# Designing a minibinder against a Legionella acetyltransferase

Our target is a GNAT-family acetyltransferase from Legionella: MIPRRAHTTDINIINTLIRESKGHWGYTETFLDEFMKQWGIKEHYIHTNEVVLLEKEKELISLFAFKINEEQLPELDLFFVHRNQIGKGIGKIMWQHVMHYAVEQNWTEFKIIADPHAEQFYQYMGAKNIGVFESFPGRFVPAMMFQLPHLDGYANA

Our starting binder has 65 residues: MEGLEIVVFKVDKEKDLDPNKRYKFLVIVSNEKGQASPLVAKGKKVGELEPVIKIAIENLEKRLQ

The two are predicted to dock like this:
Amino acid sequence: MIPRRAHTTDINIINTLIRESKGHWGYTETFLDEFMKQWGIKEHYIHTNEVVLLEKEKELISLFAFKINEEQLPELDLFFVHRNQIGKGIGKIMWQHVMHYAVEQNWTEFKIIADPHAEQFYQYMGAKNIGVFESFPGRFVPAMMFQLPHLDGYANA
Amino acid sequence: MEGLEIVVFKVDKEKDLDPNKRYKFLVIVSNEKGQASPLVAKGKKVGELEPVIKIAIENLEKRLQ
């Protein structure tokens, strides 16, 4: 399974994966309608941000996306695994691709705005809570930081 | 430490002909309880990363205490 960049022709399958993954966590249809209205992926998102897809047998099974946020910092904006792949180690595999991409960009850290249902996964991978983000009026979700320290001096000796 | 895994990725593209070329490596150390922050370092080969791997293991032990 080799990741690929998203194209605008992928928008429908991307949004389907996002909605179905959140639905699996038990969100109501009313919440999902509002979430997709505000955060659903459109053509300009694909053009301006890095969106990476993982497919198996021509089906989308996972994706991640990075953007540069308002503070000019890299932010992992999307990270989803198809519900039929949960418990099969796909999250760890995609996380390795996330880290590899971050290192390719020479990033030493990136921010995560986490769905509460994913917080424990990110903590297990080594991310740390740094605060909260208001995703909708009155709804607060974890803000987290993932670090990739560079230790160039140790390998130079 | 049970379940210790050490994974090292060479992140840079295909090696060129310069025998002194230093490559970027991603060092990941984890066990059953989780993963420490991965470390990034440069070296000519994996063997030069021994000090970095030792630091990564120490960080994992501290994080899980």

The site includes a target helix bearing K92, Q96, M99, H100 and V103, a patch around Y124 and M125, and the stretch from F146 to L151. The binder meets it mainly with three strands and a helix. Residue numbers above 65 always belong to the target.

All structures and binding outcomes here come from computer models, not measurements. Each trial mutates the parent, meaning the best design so far.

## 1. Positions 5, 35 and 40

We begin with E to Y at position 5, Q to L at 35 and V to Q at 40. As a variant of the parent, this is a weaker predicted binder. Y5, on the first strand, loses the salt bridge to target K92. On the third strand, L35 trades contacts with M125 for packing on Y124, while Q40 adds a hydrogen bond to the L148 backbone. We cannot separate their effects here.

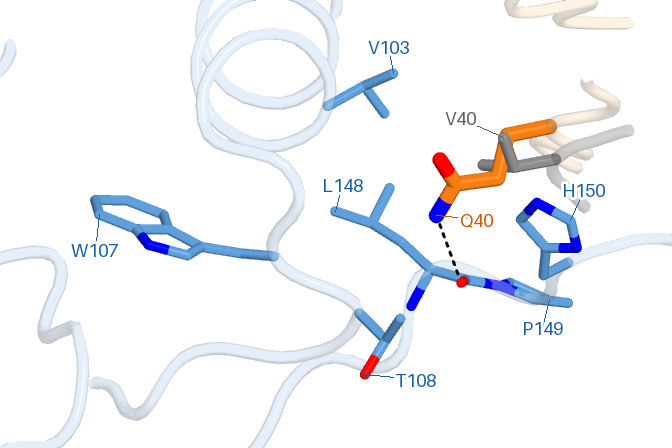
V to Q at position 40, near target V103, L148 and H150, with the old side chain gray, the new one orange and target residues blue. Each close-up shows one of several predicted models, with close polar atoms joined by dashes; the discussion ignores those that don't recur across predictions.

## 2. Position 32

Relative to the parent, E to M at position 32 is predicted to bind about the same. This loop residue hydrogen-bonds to target Y124 through its backbone, which methionine does equally well. We keep the parent.

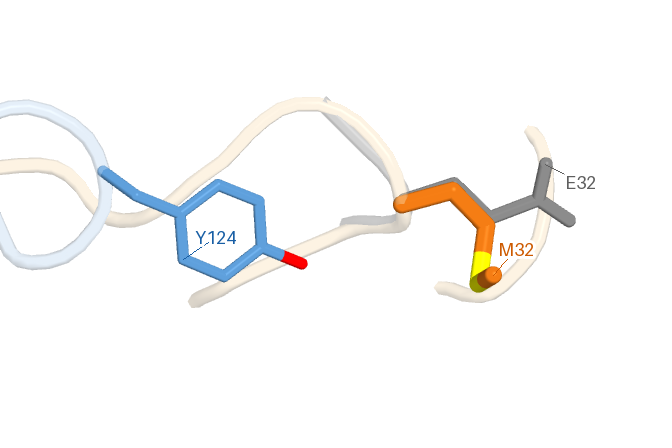
E to M at position 32, beside target Y124.

## 3. Position 33

Bottom line on K to V at position 33: poorer predicted binding. Both side chains only graze target Y124, but neighboring E32 loses its backbone hydrogen bond to it. Perhaps branched valine changes how the loop sits.

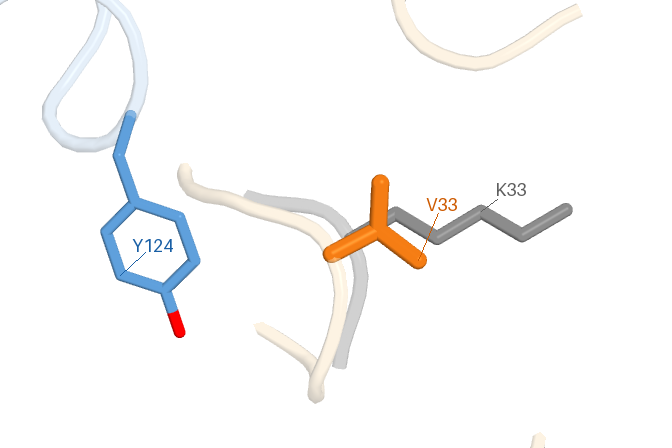
K to V at position 33, beside target Y124.

## 4. Position 55

With I to L at position 55, the modeled complex holds as before. This helix residue lets go of target L151 but keeps Y154, apparently at little cost. The parent stays.

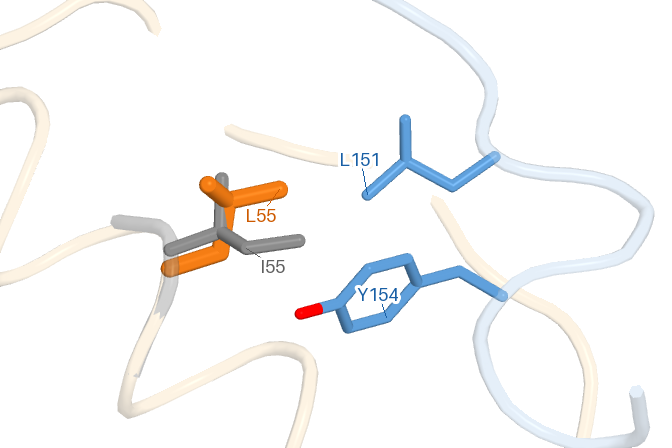
I to L at position 55, with target L151 and Y154.

## 5. Position 36

As a variant of the parent, A to F at position 36 is a stronger predicted binder. Alanine, on the third strand, hardly reaches target M125. Phenylalanine lies against K92, W95, Q96, M99 and M125, so its ring seems to fill a largely nonpolar space left vacant. Nearby contacts rearrange, with binder L26 now reaching H100. This becomes the parent.

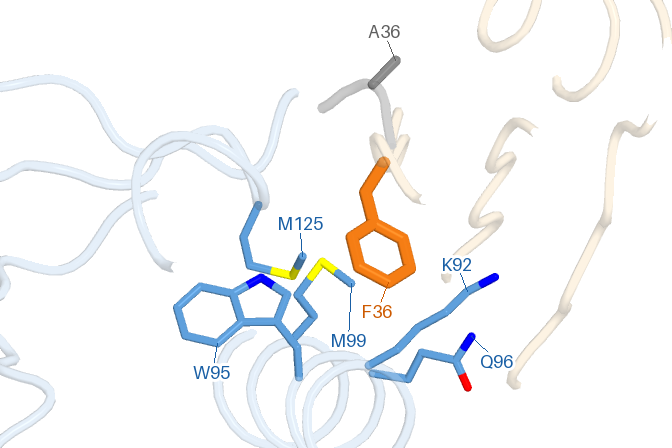
A to F at position 36, with target K92, W95, Q96, M99 and M125, the old binder laid onto the new pose.

## 6. Position 63

Relative to the parent, R to Q at position 63 is expected to bind about as well. In this parent the helix arginine only brushes target G126, so little is lost when glutamine makes no lasting contact. We keep arginine.

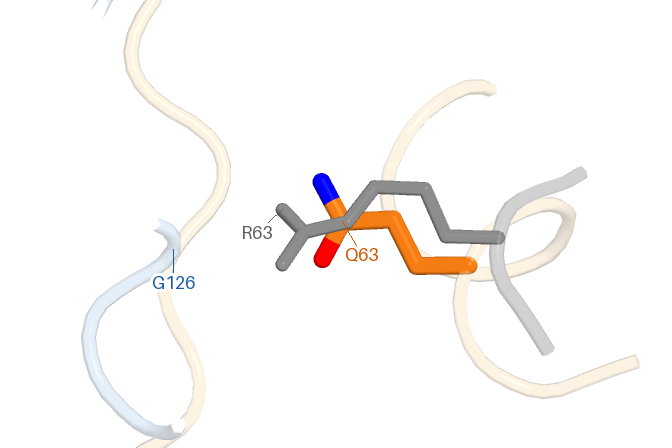
R to Q at position 63, near target G126.

## 7. Position 26

The verdict on L to A at position 26: much poorer predicted binding. From the second strand, leucine covers target M99, H100 and V103, while alanine reaches only V103. Binder K24 also loses its hold on V103. We have probably hollowed out the hydrophobic center of the interface.

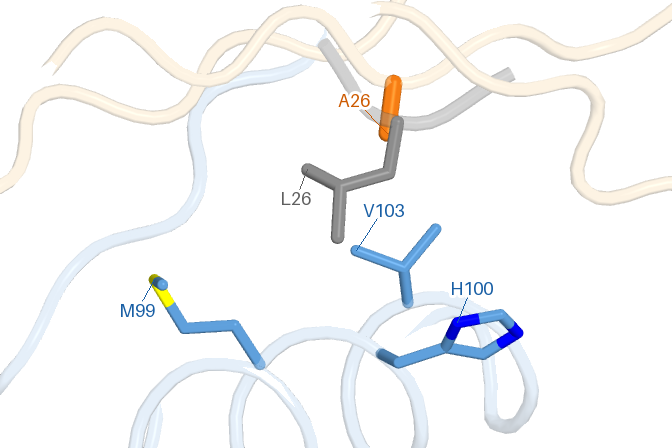
L to A at position 26, facing target M99, H100 and V103.

## 8. Positions 11, 24 and 40

Owing to V to A at position 11, K to T at 24 and V to Y at 40, the modeled complex weakens sharply. A11, in a loop, keeps its contacts. T24, on the second strand, loses the hydrogen bonds to target N106 and the V103 backbone. Y40 adds contacts with T108 and L148, but binder F36 leaves K92 and Q96. Any of these mutations could be responsible.

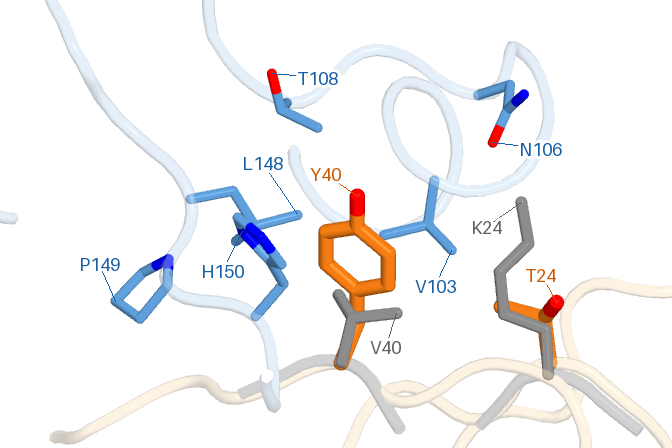
V to Y at position 40 and K to T at 24, with target V103, N106, T108 and L148.

## 9. Positions 11, 24 and 40

Now take V to Y at position 11, K to L at 24 and V to M at 40. This variant is a far weaker predicted binder than the parent. Y11 gains a hydrogen bond to target H100 and M40 reaches L148, but L24 cannot make lysine's hydrogen bonds. Like the previous trial, this removes K24 and enlarges position 40, leaving both under suspicion.

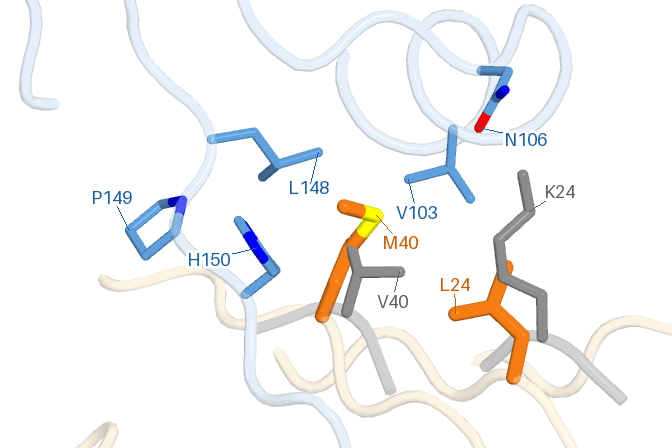
V to M at position 40 and K to L at 24, with target V103, N106 and L148.

## 10. Position 38

Relative to the parent, P to I at position 38 is predicted to bind much worse. Proline, in the third strand, nestles against target M99, F146 and L148. Isoleucine meets P149 and L151 instead, the binder shifts, and the salt bridge from E5 to K92 breaks. Proline's compact, rigid ring may be what seats this strand.

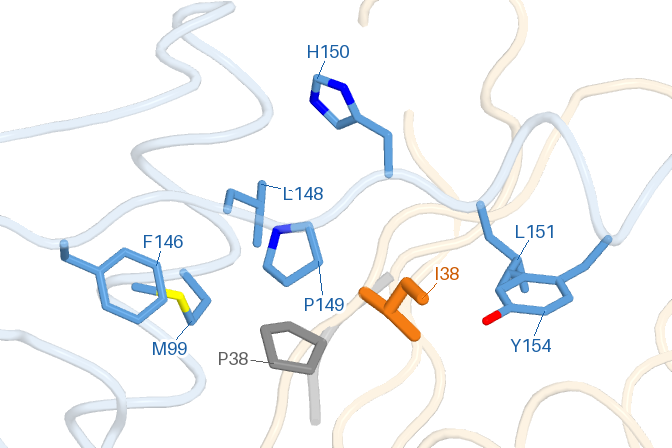
P to I at position 38, with target M99, F146, L148, P149 and L151.

## 11. Position 26

Bottom line on L to I at position 26: far poorer predicted binding. Isoleucine keeps target M99 and V103 but, like alanine, misses H100. That small change hardly explains so large a drop, though it suggests leucine's shape matters as well as its greasiness.

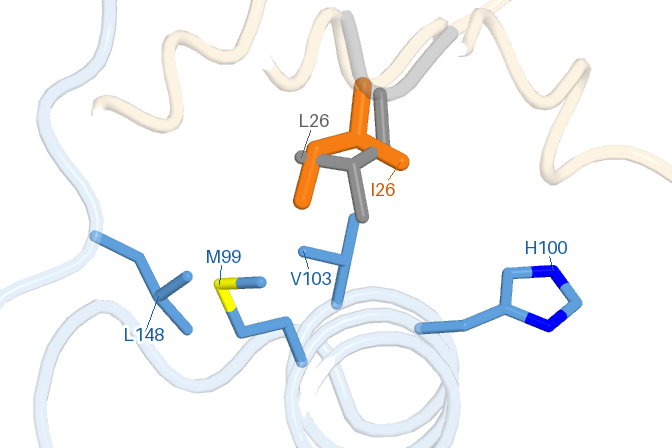
L to I at position 26, with target M99, H100 and V103.

## 12. Position 40

Owing to V to Q at position 40, now on its own, the modeled complex weakens greatly. Glutamine keeps valine's packing on target V103 and H150 and its backbone pairing with P149 and L151. It even adds a hydrogen bond to the L148 backbone, although binder F9 leaves Q96. The contacts offer no clear cause, but every substitute tried here is larger than valine, so space may be tight.

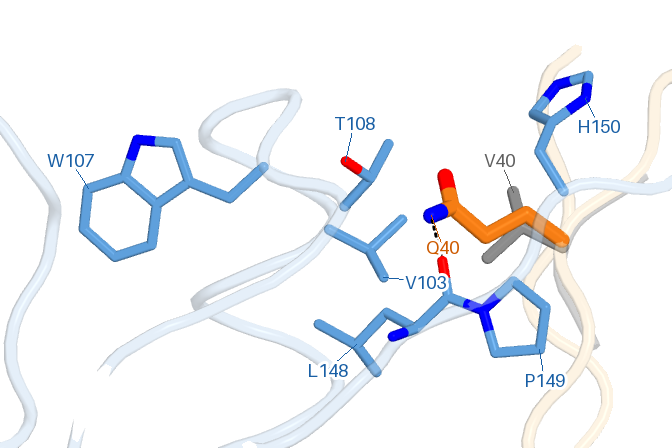
V to Q at position 40, with target V103, L148, P149 and H150.

## 13. Positions 28, 37 and 64

Next come I to M at position 28, S to F at 37 and L to V at 64. As a variant of the parent, this is a stronger predicted binder. M28, on the second strand, still packs on target Q96 and M99. F37, on the third, reaches P149 where serine made no stable contact. Position 64, in the helix, stays off the target. Binder F36 also gains a backbone hydrogen bond with Y124. No mutation can claim the credit alone, and all three carry forward.

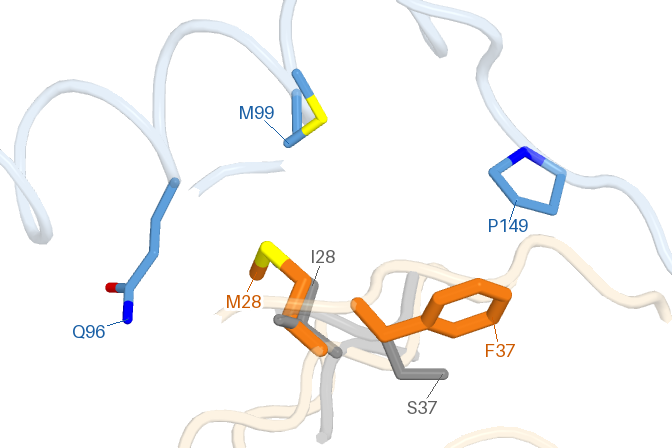
I to M at position 28 and S to F at 37, with target Q96, M99 and P149.

## 14. Position 35

Relative to the parent, Q to Y at position 35 is predicted to bind better. Glutamine now only skims target Y124, whereas tyrosine packs against it, plausibly because a broad ring suits an aromatic neighbor. Binder R63 also gains hydrogen bonds to the backbone of Q123 and Y124. This is our new parent.

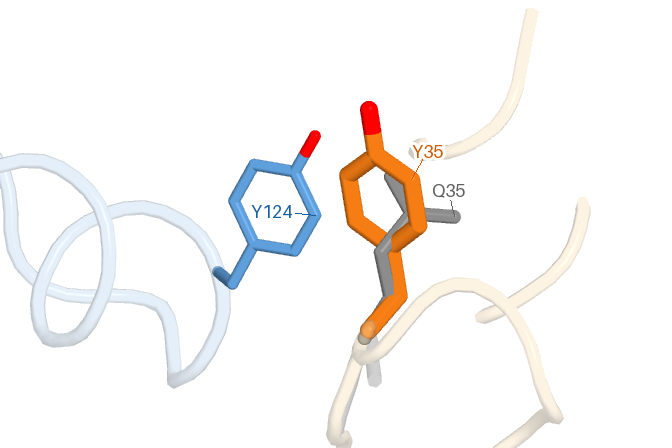
Q to Y at position 35, beside target Y124.

## 15. Position 9

The verdict on F to E at position 9: predicted binding essentially unaffected. This first-strand residue swaps packing on target H100 for a hydrogen bond to it, and histidine can accommodate either. We keep phenylalanine.

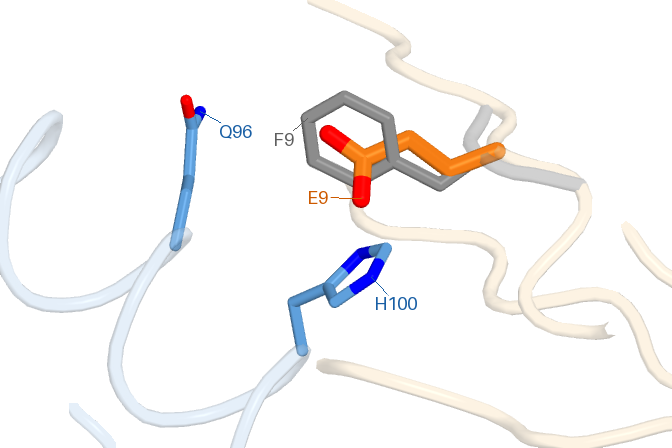
F to E at position 9, with target Q96 and H100.

## 16. Positions 35, 41 and 49

Owing to Y to A at position 35, A to G at 41 and L to D at 49, the modeled complex weakens considerably. A35 abandons target Y124, and binder F36 loses its backbone bond there. Position 41 barely meets L151 either way, and 49 stays off the target. Losing the ring may matter, but glycine in a strand and aspartate in a helix could also unsettle the binder's fold.

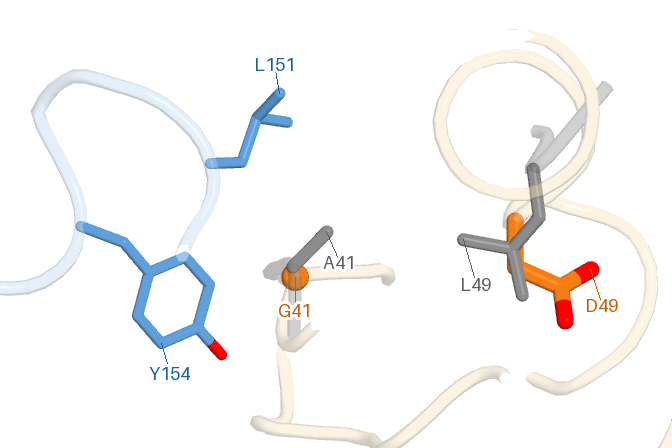
A to G at position 41 and L to D at 49, with target L151 and Y154.

## 17. Position 34

As a variant of the parent, G to V at position 34 is a much weaker predicted binder. Glycine starts the third strand, just touching target Y124 and M125. With valine, no reliable placement of the binder emerges, so we can only guess that this spot needs glycine's small size or backbone freedom.

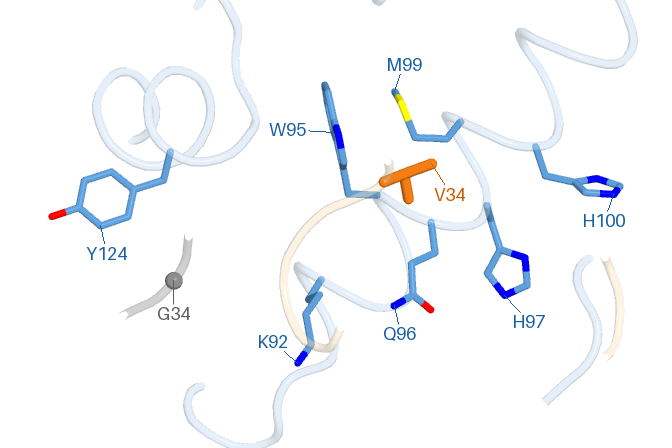
G to V at position 34, with target K92, W95, Q96 and Y124, the variant laid onto the parent's pose.

## 18. Position 39

Relative to the parent, L to R at position 39 is expected to bind far worse. Leucine, on the third strand, packs against target P149, H150 and L151. Arginine gives this up for a salt bridge with D152, and binder F37 leaves P149. The charge pair seems a poor trade for that nonpolar cover.

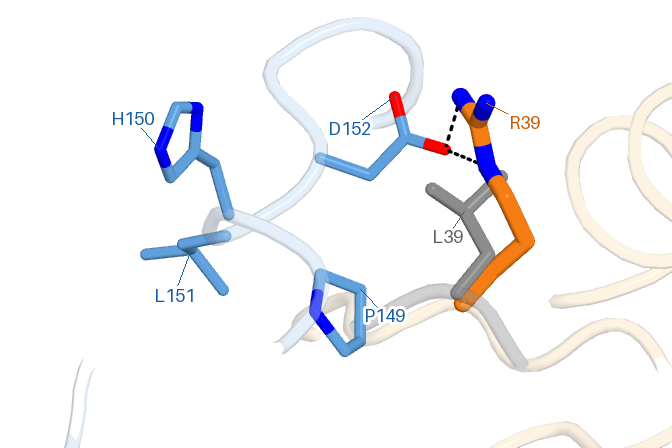
L to R at position 39, with target P149, H150, L151 and D152.

## What this target wants

The best design comes from trial 14 and is predicted to bind far better than the start, with a confidently modeled interface: MEGLEIVVFKVDKEKDLDPNKRYKFLVMVSNEKGYFFPLVAKGKKVGELEPVIKIAIENLEKRVQ

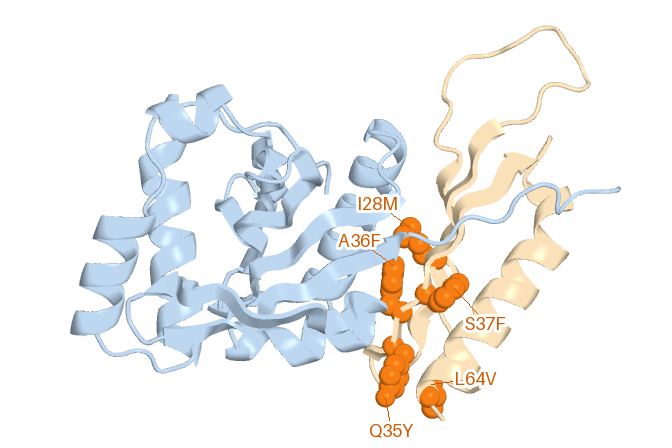
The final complex, with the target pale blue, the binder pale orange and side chains that differ from the start as orange spheres.

The predictions favor a closely fitted, mostly nonpolar face. On the binder, that means phenylalanine at 36 against target W95, M99 and M125, tyrosine at 35 against Y124, and leucine at 26 across M99, H100 and V103. Proline at 38, leucine at 39 and compact valine at 40 hold the target's F146 to L151 stretch. M28, F37 and V64 are favored as a set. Binder E5 and K24 supply polar links to K92 and N106, though neither is tested alone, while positions 9, 32, 55 and 63 tolerate the substitutions tried.

The models discourage valine at 33 or 34, shrinking or reshaping L26, replacing P38, and trading the nonpolar side chains at 39 and 40 for long polar ones, even when that adds a salt bridge or hydrogen bond.